Mutational analysis of a minibinder against an AraC/XylS-type protein

The surface covered by the binder was a largely helical face of an HTH araC/xylS-type domain-containing protein from Halieaceae, where leucine and aromatic side chains lay among charged groups. All structures described here, and every gain, loss or neutral effect, were computed rather than measured.

Target sequence: MPRERPSHQICTAERVLKILLESNLARVRADSVAETLGMSGTTLRRRLRQDHTCYQFLLDRVRQYRCERSLRDRWRPGKCLADELGYLEVNSFYRAFQRWTGLTYSQYREQSGY

Starting binder sequence: SEEELHIAVLNFLVDMIYLLDEYRHQLKRVSEAGREELRREFEARAESLFRRVREKVRGNAALLRKAERIYRKFMRAVSQ

Backbone model:
């Protein structure tokens, strides 16, 4: 019989976040993350639902963090940063950026002194 | 609602993982003399985040224990 997990073990969401934090976000996919964790994509989705989350939410949070870290020291062209974060279209990045910060990408540049 | 409490703990987990990564990044750039101040700054930020989630989930023992475990893991990591 399979062993039940202890109630205090590291949750699946934390494992996914740690993988994404070190991933090339331009290329990472949910199925490859599931494979890294030794489970199917279907099993990963189920376990993340049990953690009250989903892959897309976790990816969005990692993208936000990477964006903030990338902009700490210097300004980046929006297209370049969008590509690094794995957005297919730069406008998707601009919408996400505004959702995260409350400012457009150009407004944030002006406010930050870049 | 019960779902809102789970989301609060999840957001706390995300914040603590990122805070630790940021601490480790900045630690490589600070002088030896500045390391103690950096650690105290990040410990204070972690404590503030923990206090907020703790208050939100104080009526749910299981979620409170989960938040405490996340917080203790961070505090151990920065004390090294």
């Amino acid at each position: 019989m399979p062993r039940e997990r202890p109630s205090h073990q590291i949750c699946t969401a934390e494992r996914v976040l740690k993988i994404l934090l070190e991933s090339n976000l331009a290329r990472v996919r949910a199925d490859s993350v599931a494979e890294t964790l030794g489970m199917s994509g279907t099993t990963l989705r189920r376990r993340l639902r049990q953690d009250h989350t989903c892959y897309q939410f976790l990816l969005d949070r990692v993208r936000q963090y990477r964006c903030e870290r990338s902009l700490r020291d210097r300004w980046r062209p929006g297209k370049c940063l969008a590509d690094e974060l794995g957005y297919l279209e730069v406008n998707s990045f601009y919408r996400a950026f505004q959702r995260w910060t409350g400012l457009t990408y150009s407004q944030y540049r002006e406010q930050s002194g870049y | 609602s019960e779902e809102e409490l789970h989301i609060a703990v999840l957001n706390f987990l995300v914040d603590m993982i990122y805070l630790l990564d940021e601490y480790r990044h900045q630690l490589k750039r600070v002088s030896e003399a500045g390391r103690e101040e950096l650690r105290r700054e990040f410990e204070a930020r972690a404590e503030s985040l923990f206090r907020r989630v703790r208050e939100k989930v104080r009526g749910n023992a299981a979620l409170l224990r989960k938040a405490e475990r996340i917080y203790r893991k961070f505090m151990r990591a920065v004390s090294q």

The 80-residue binder met this face mainly through helix 1. Its L10 rested on target T53 and F57, V14 and I17 on target L17, and Y18 on target L21, V62 and Y65. Binder D15 and D21 formed salt bridges with target R61 and R69, respectively. Each step was made from, and compared with, the best design up to that point, called the parent.

1. With R65S, the binder's engagement with the target was predicted to be preserved. This position in helix 3 made no lasting target contact as either arginine or serine, which probably explained its tolerance. The parent was retained.

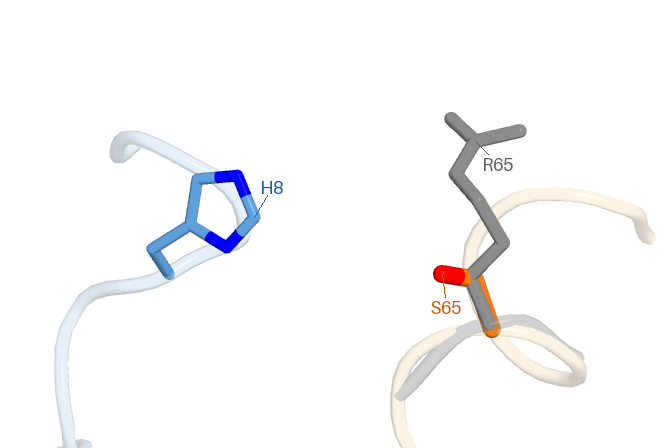
R65S near target H8, with the old side chain in gray, the new one in orange and the target in blue. Dashes in these pictures mark polar contacts in a single prediction; only those that persist from model to model count as bonds in the text.

2. When the binder took on L10M, the computed result was an improvement in binding. Methionine kept the leucine's contacts with target T53 and F57 and also reached A13 and D51, suggesting that a longer, flexible chain fitted this patch better. Elsewhere, binder K66 settled against target I10, and binder K73 hydrogen-bonded to the backbone of target H8. This variant became the parent.

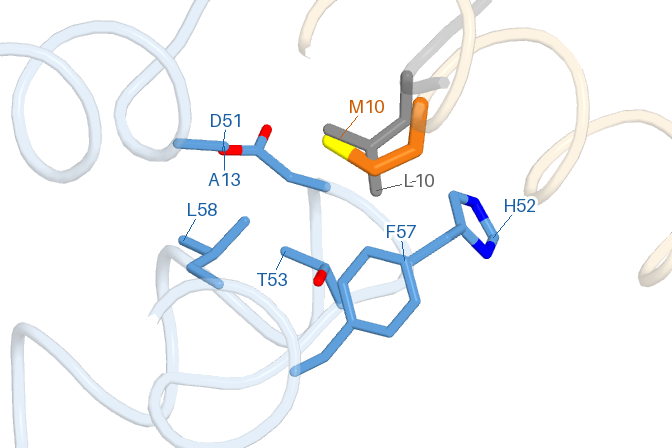
L10M among target A13, D51, T53 and F57.

3. E3Q+M10A+R69K greatly weakened predicted affinity for the target. Binder positions 3 and 69 had little or no contact to lose, whereas alanine at position 10 gave up all the methionine's packing. Helix 3 also lost contacts with target I10 and H8. Shortening M10 was the likeliest cause, although it was not tested alone, and the set was discarded.

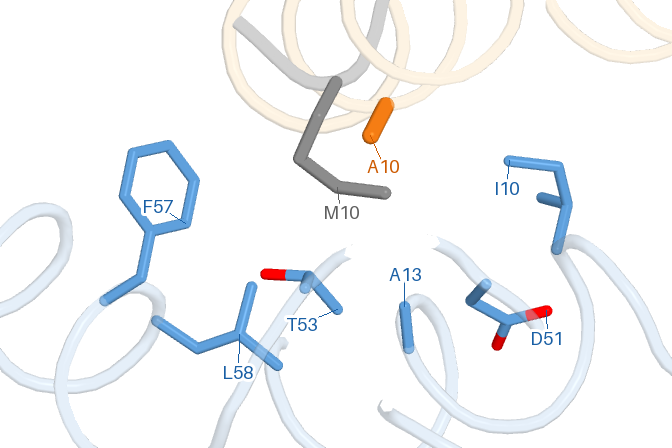
M10A among target A13, D51, T53 and F57.

4. H6R+I17V+E22D made the design a tighter binder than the parent in the prediction. Binder R6 still lay on target H52, and binder V17 on target E14 and L17. At position 22, glutamate had only grazed target Y65 and R72, but aspartate formed salt bridges with R69 and R72. The pose shifted: binder D15 replaced D21 as hydrogen-bond partner of target Y65, binder N11 lost its bond to target R61, and binder Y18 left target L21. The new charge pairing plausibly helped, but no single mutation could be credited. All three were carried forward.

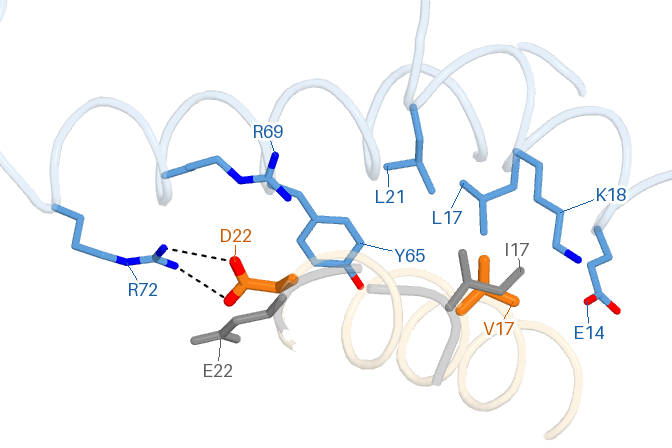
I17V+E22D with target E14, L17, Y65, R69 and R72.

5. Versus the parent, the L13H variant was modelled as the stronger binder. Leucine had merely brushed target C11 and E14, while histidine lay against E14 and hydrogen-bonded to it. A ring able to donate a hydrogen bond apparently suited this carboxylate better than a hydrocarbon did. The mutation was kept.

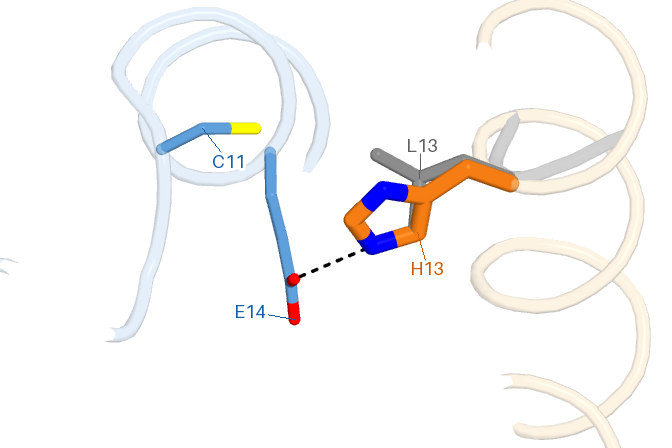
L13H beside target C11 and E14.

6. Judged against the parent, Y18R conferred diminished predicted binding. Tyrosine had rested on target Y65. Arginine instead lay along target R61 and bonded to its backbone, bringing like charges together. Binder D22 also lost its salt bridge to target R69. Repulsion and poorer nonpolar packing may have outweighed the new bond, and the parent stood.

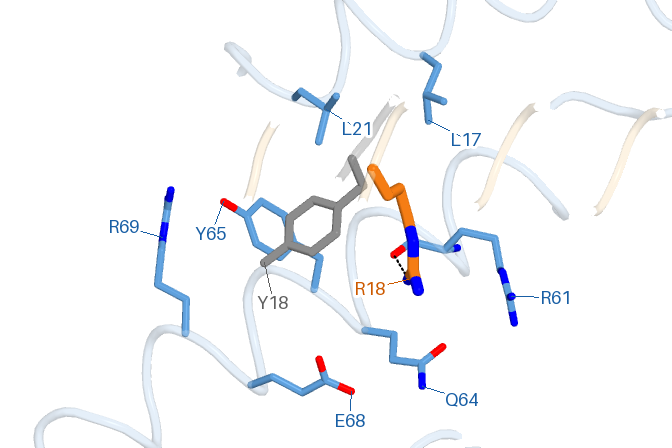
Y18R among target L21, R61 and Y65.

7. With I7G, engagement with the target was expected to be impaired. Neither residue did more than skim target H52, so direct packing explained little, although binder E3 lost its hydrogen bond to that histidine. Glycine's flexible backbone may have loosened this end of helix 1. Isoleucine was retained.

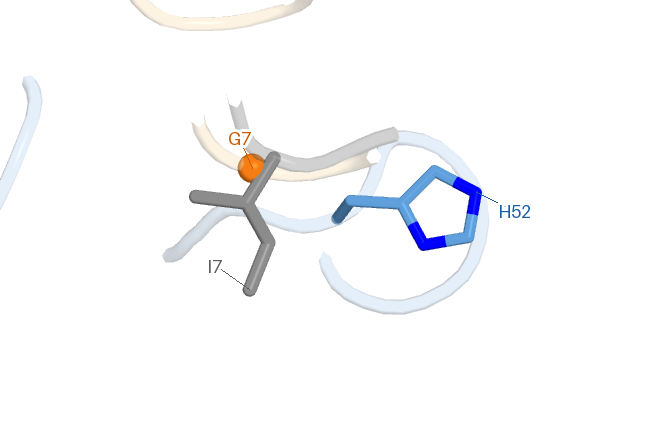
I7G beside target H52.

8. Introducing H13R+V17S+R45G resulted in a large computed loss of binding. Binder R13 touched target C11 and formed a salt bridge with E14, but serine at position 17 kept little of the valine's packing on target E14, L17 and K18. Position 45 lay outside the interface, although glycine there could have destabilized helix 2. These effects could not be separated, and none of the mutations was kept.

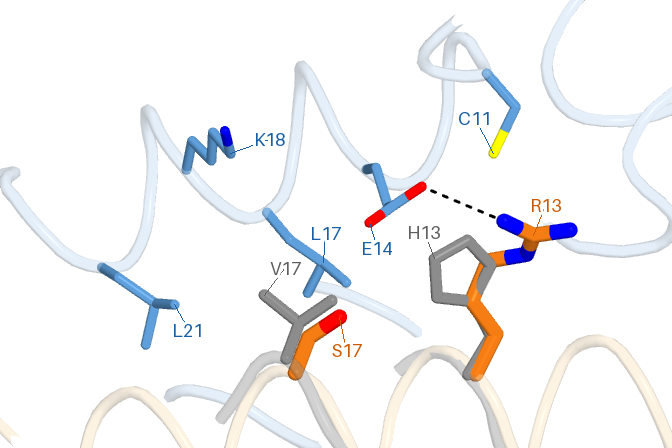
H13R+V17S with target C11, E14, L17 and K18.

9. E3M+D15Y+Q26N sharply weakened predicted affinity. The variant could not be placed reliably on the target, so only the parent's contacts offered clues. There, binder E3 had bonded to target H52, binder D15 had paired with target R61 and bonded to Y65, and binder Q26 had been peripheral. Exchanging the compact acid at position 15 for a bulky ring was a plausible but unproven cause. The parent was unchanged.

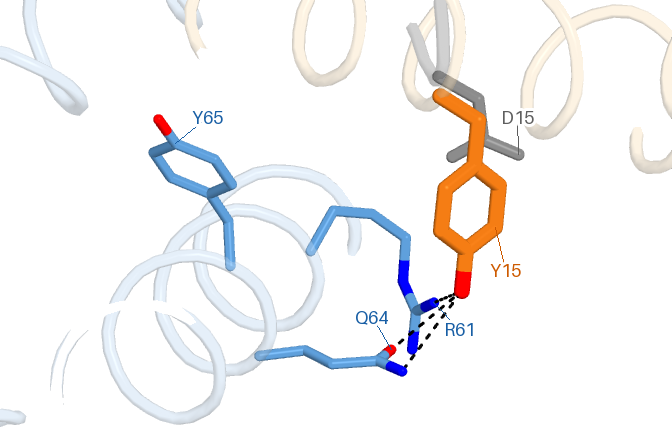
D15Y with target R61, Q64 and Y65.

10. R6E made the modelled binding neither tighter nor looser. Glutamate stayed against target H52 and added a hydrogen bond to it, while binder H13 lost its packing on target E14. Tolerance of the reversal suggested that charge mattered little at position 6. The parent kept R6.

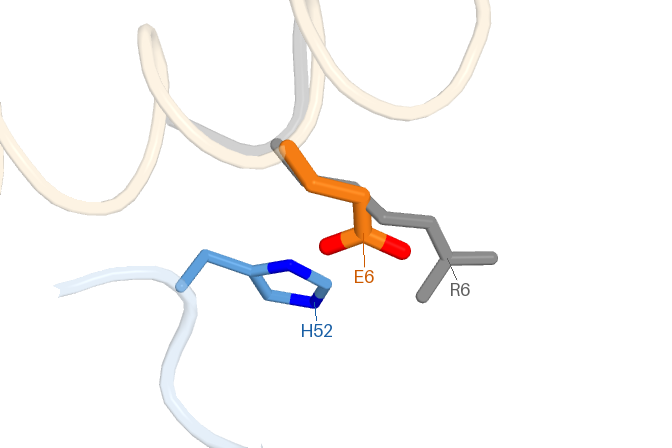
R6E beside target H52.

11. Versus the parent, the M10H variant was predicted to be much the weaker binder. Histidine hydrogen-bonded to target T53 and the backbone of D51, but lacked the methionine's packing on A13 and D51. The bond between binder E3 and target H52 also disappeared. Polar bonds from a rigid ring seemed a poor substitute for a close nonpolar fit, and M10 stayed.

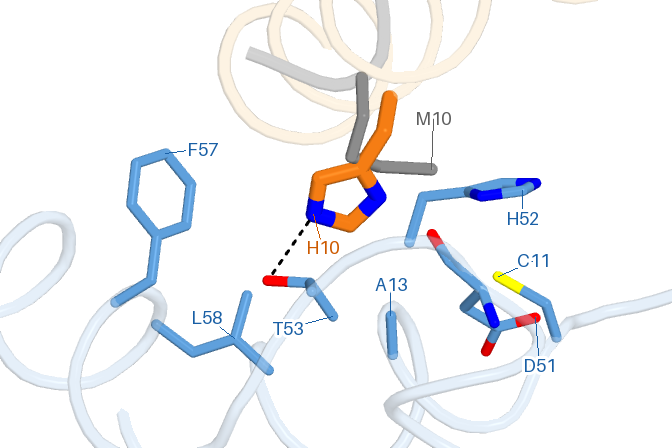
M10H among target A13, D51, H52 and T53.

12. Judged against the parent, V14E conferred greatly diminished binding in the calculation. Valine had nestled against target L17, L58 and R61 in the middle of the interface, and the variant yielded no dependable binding geometry. Although R61 offered an opposite charge, burying a carboxylate beside leucines was probably too costly. The mutation was dropped.

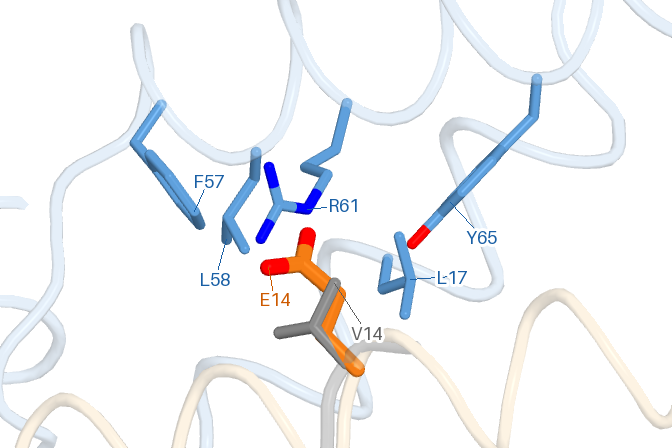
V14E laid onto the parent's pose, with target L17, L58 and R61.

13. With D15L+D22R+Q26R, engagement was predicted to be severely impaired, and the arrangement of the complex became uncertain. The mutations removed the acids that had paired with target R61, R69 and R72 and placed arginines near that positive surface. Charge mismatch was a reasonable explanation for the set as a whole, which was rejected.

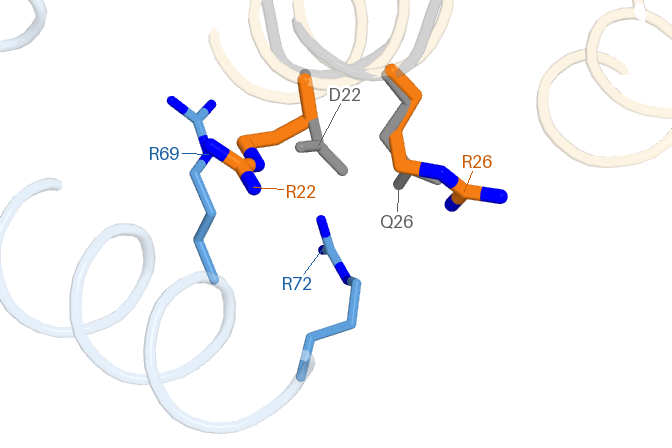
D22R+Q26R laid onto the parent's pose, with target R69 and R72.

14. When the binder took on Y18L, the result was an improvement in computed binding. Tyrosine had rested only on target Y65, whereas leucine fitted against L21, R61 and Y65, and binder D21 and D22 gained hydrogen bonds to Y65. As in step 6, binder D15 lost its bond to target Y65 and binder D22 its bridge to target R69. The opposite outcomes of the two steps therefore pointed to the side chain itself, with a compact, uncharged one apparently fitting best. This variant became the parent.

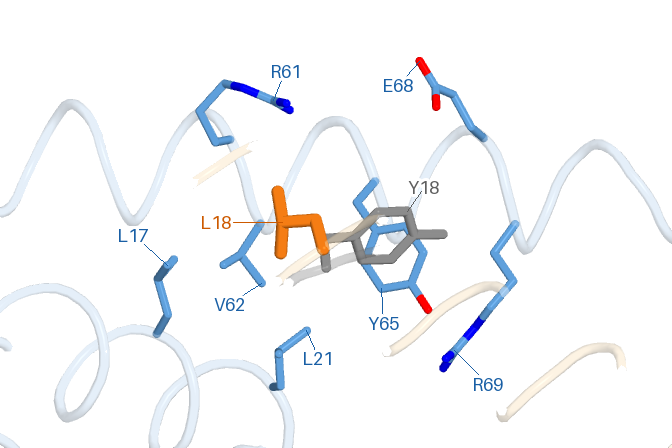
Y18L among target L21, R61 and Y65.

15. V14G+D21Q+D22I greatly weakened expected affinity and left no trustworthy model of the complex. Glycine removed the side chain that had covered target L17 and R61, while the other mutations removed the charges paired with target R69 and R72. Lost packing, lost salt bridges or a less stable helix could each have contributed. The parent was retained.

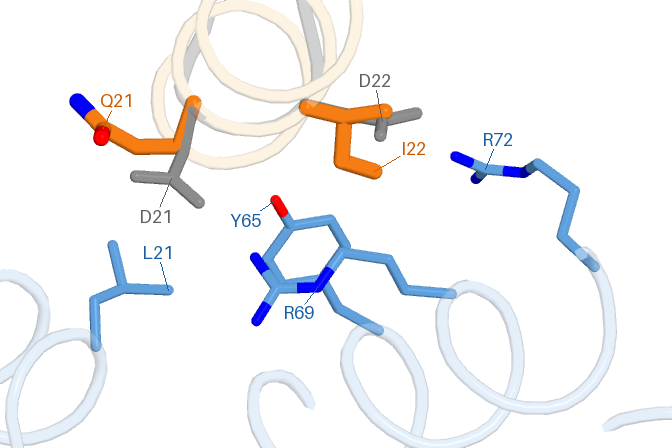
D21Q+D22I laid onto the parent's pose, with target L21, Y65, R69 and R72.

16. E3Q left predicted binding about as tight as the parent's. Glutamate's hydrogen bond to target H52 gave way to a glancing contact, suggesting that this bond was worth little and that its loss did not by itself explain steps 7 and 11. The mutation was not adopted.

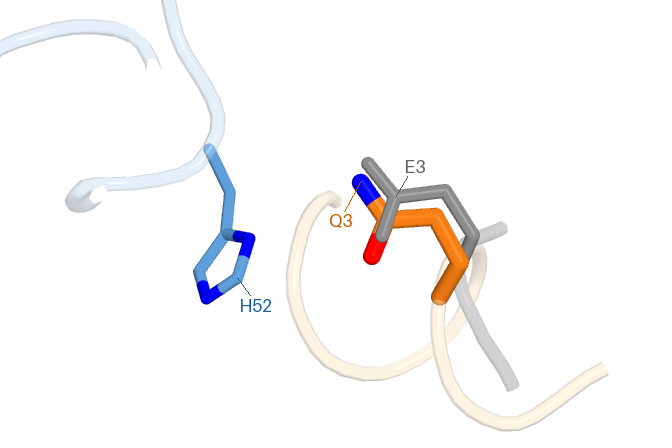
E3Q beside target H52.

17. Versus the parent, the H13F+D22T+H25Q variant was computed to be the weaker binder. Phenylalanine lay against target C11 and E14 but could not supply the histidine's hydrogen bond. Threonine lost the salt bridge to target R72 and most contact with Y65, from which binder D21 also withdrew. Glutamine at position 25 maintained contact with target R69. The lost polar interactions probably mattered, in unknown proportions, and the set was discarded.

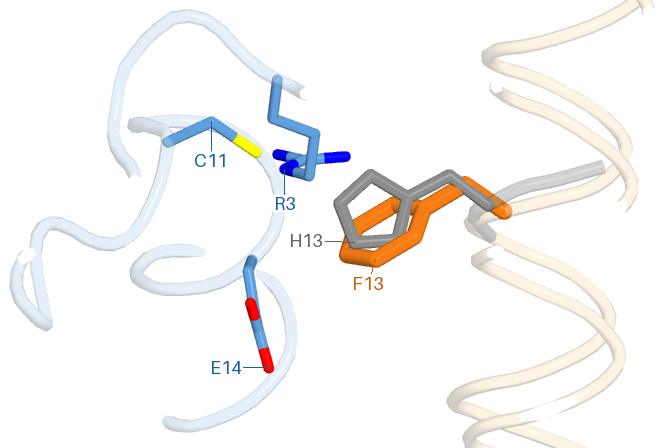
H13F with target R3, C11 and E14.

18. Judged against the parent, R72E conferred no appreciable change in predicted binding. This site in binder helix 3 formed no persistent target contact with either charge, and the parent stood.

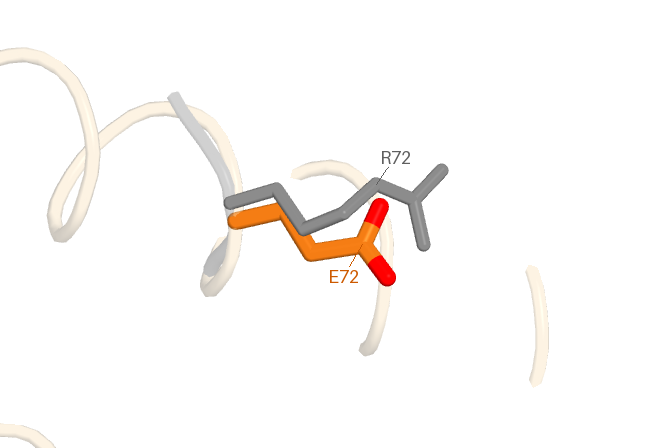
R72E on the binder, with no target residue near enough to be drawn.

The best design was that of step 14, which carried H6R+L10M+L13H+I17V+Y18L+E22D. Its interface was modelled with confidence, and its predicted binding was far better than that of the starting design.

Final binder sequence: SEEELRIAVMNFHVDMVLLLDDYRHQLKRVSEAGREELRREFEARAESLFRRVREKVRGNAALLRKAERIYRKFMRAVSQ

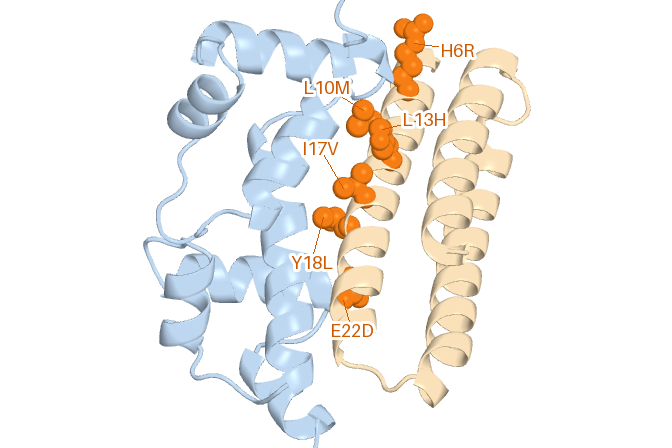
The final complex, with the target in pale blue, the binder in pale orange and side chains that differ from the start as orange spheres.

For this target, the predictions favored a helix with a nonpolar stripe at binder positions 10, 14, 17 and 18. The preferred side chains were a flexible methionine at 10 against target A13, D51 and T53, small branched residues such as valine at 14 and 17 over target L17, and leucine at 18 among target L21, R61 and Y65. Beside the stripe, they favored histidine at 13 as a hydrogen-bond partner for target E14, and aspartates at 15, 21 and 22 facing target R61, R69 and R72. The evidence for these acids and for position 17 came only from combined mutations. Binder positions 3, 6, 65 and 72 tolerated the single mutations tried. The predictions argued against shrinking the stripe to alanine or glycine, placing polar or charged groups within it, introducing glycine into helix 1, and replacing the acids opposite the target's arginines with neutral or positive residues.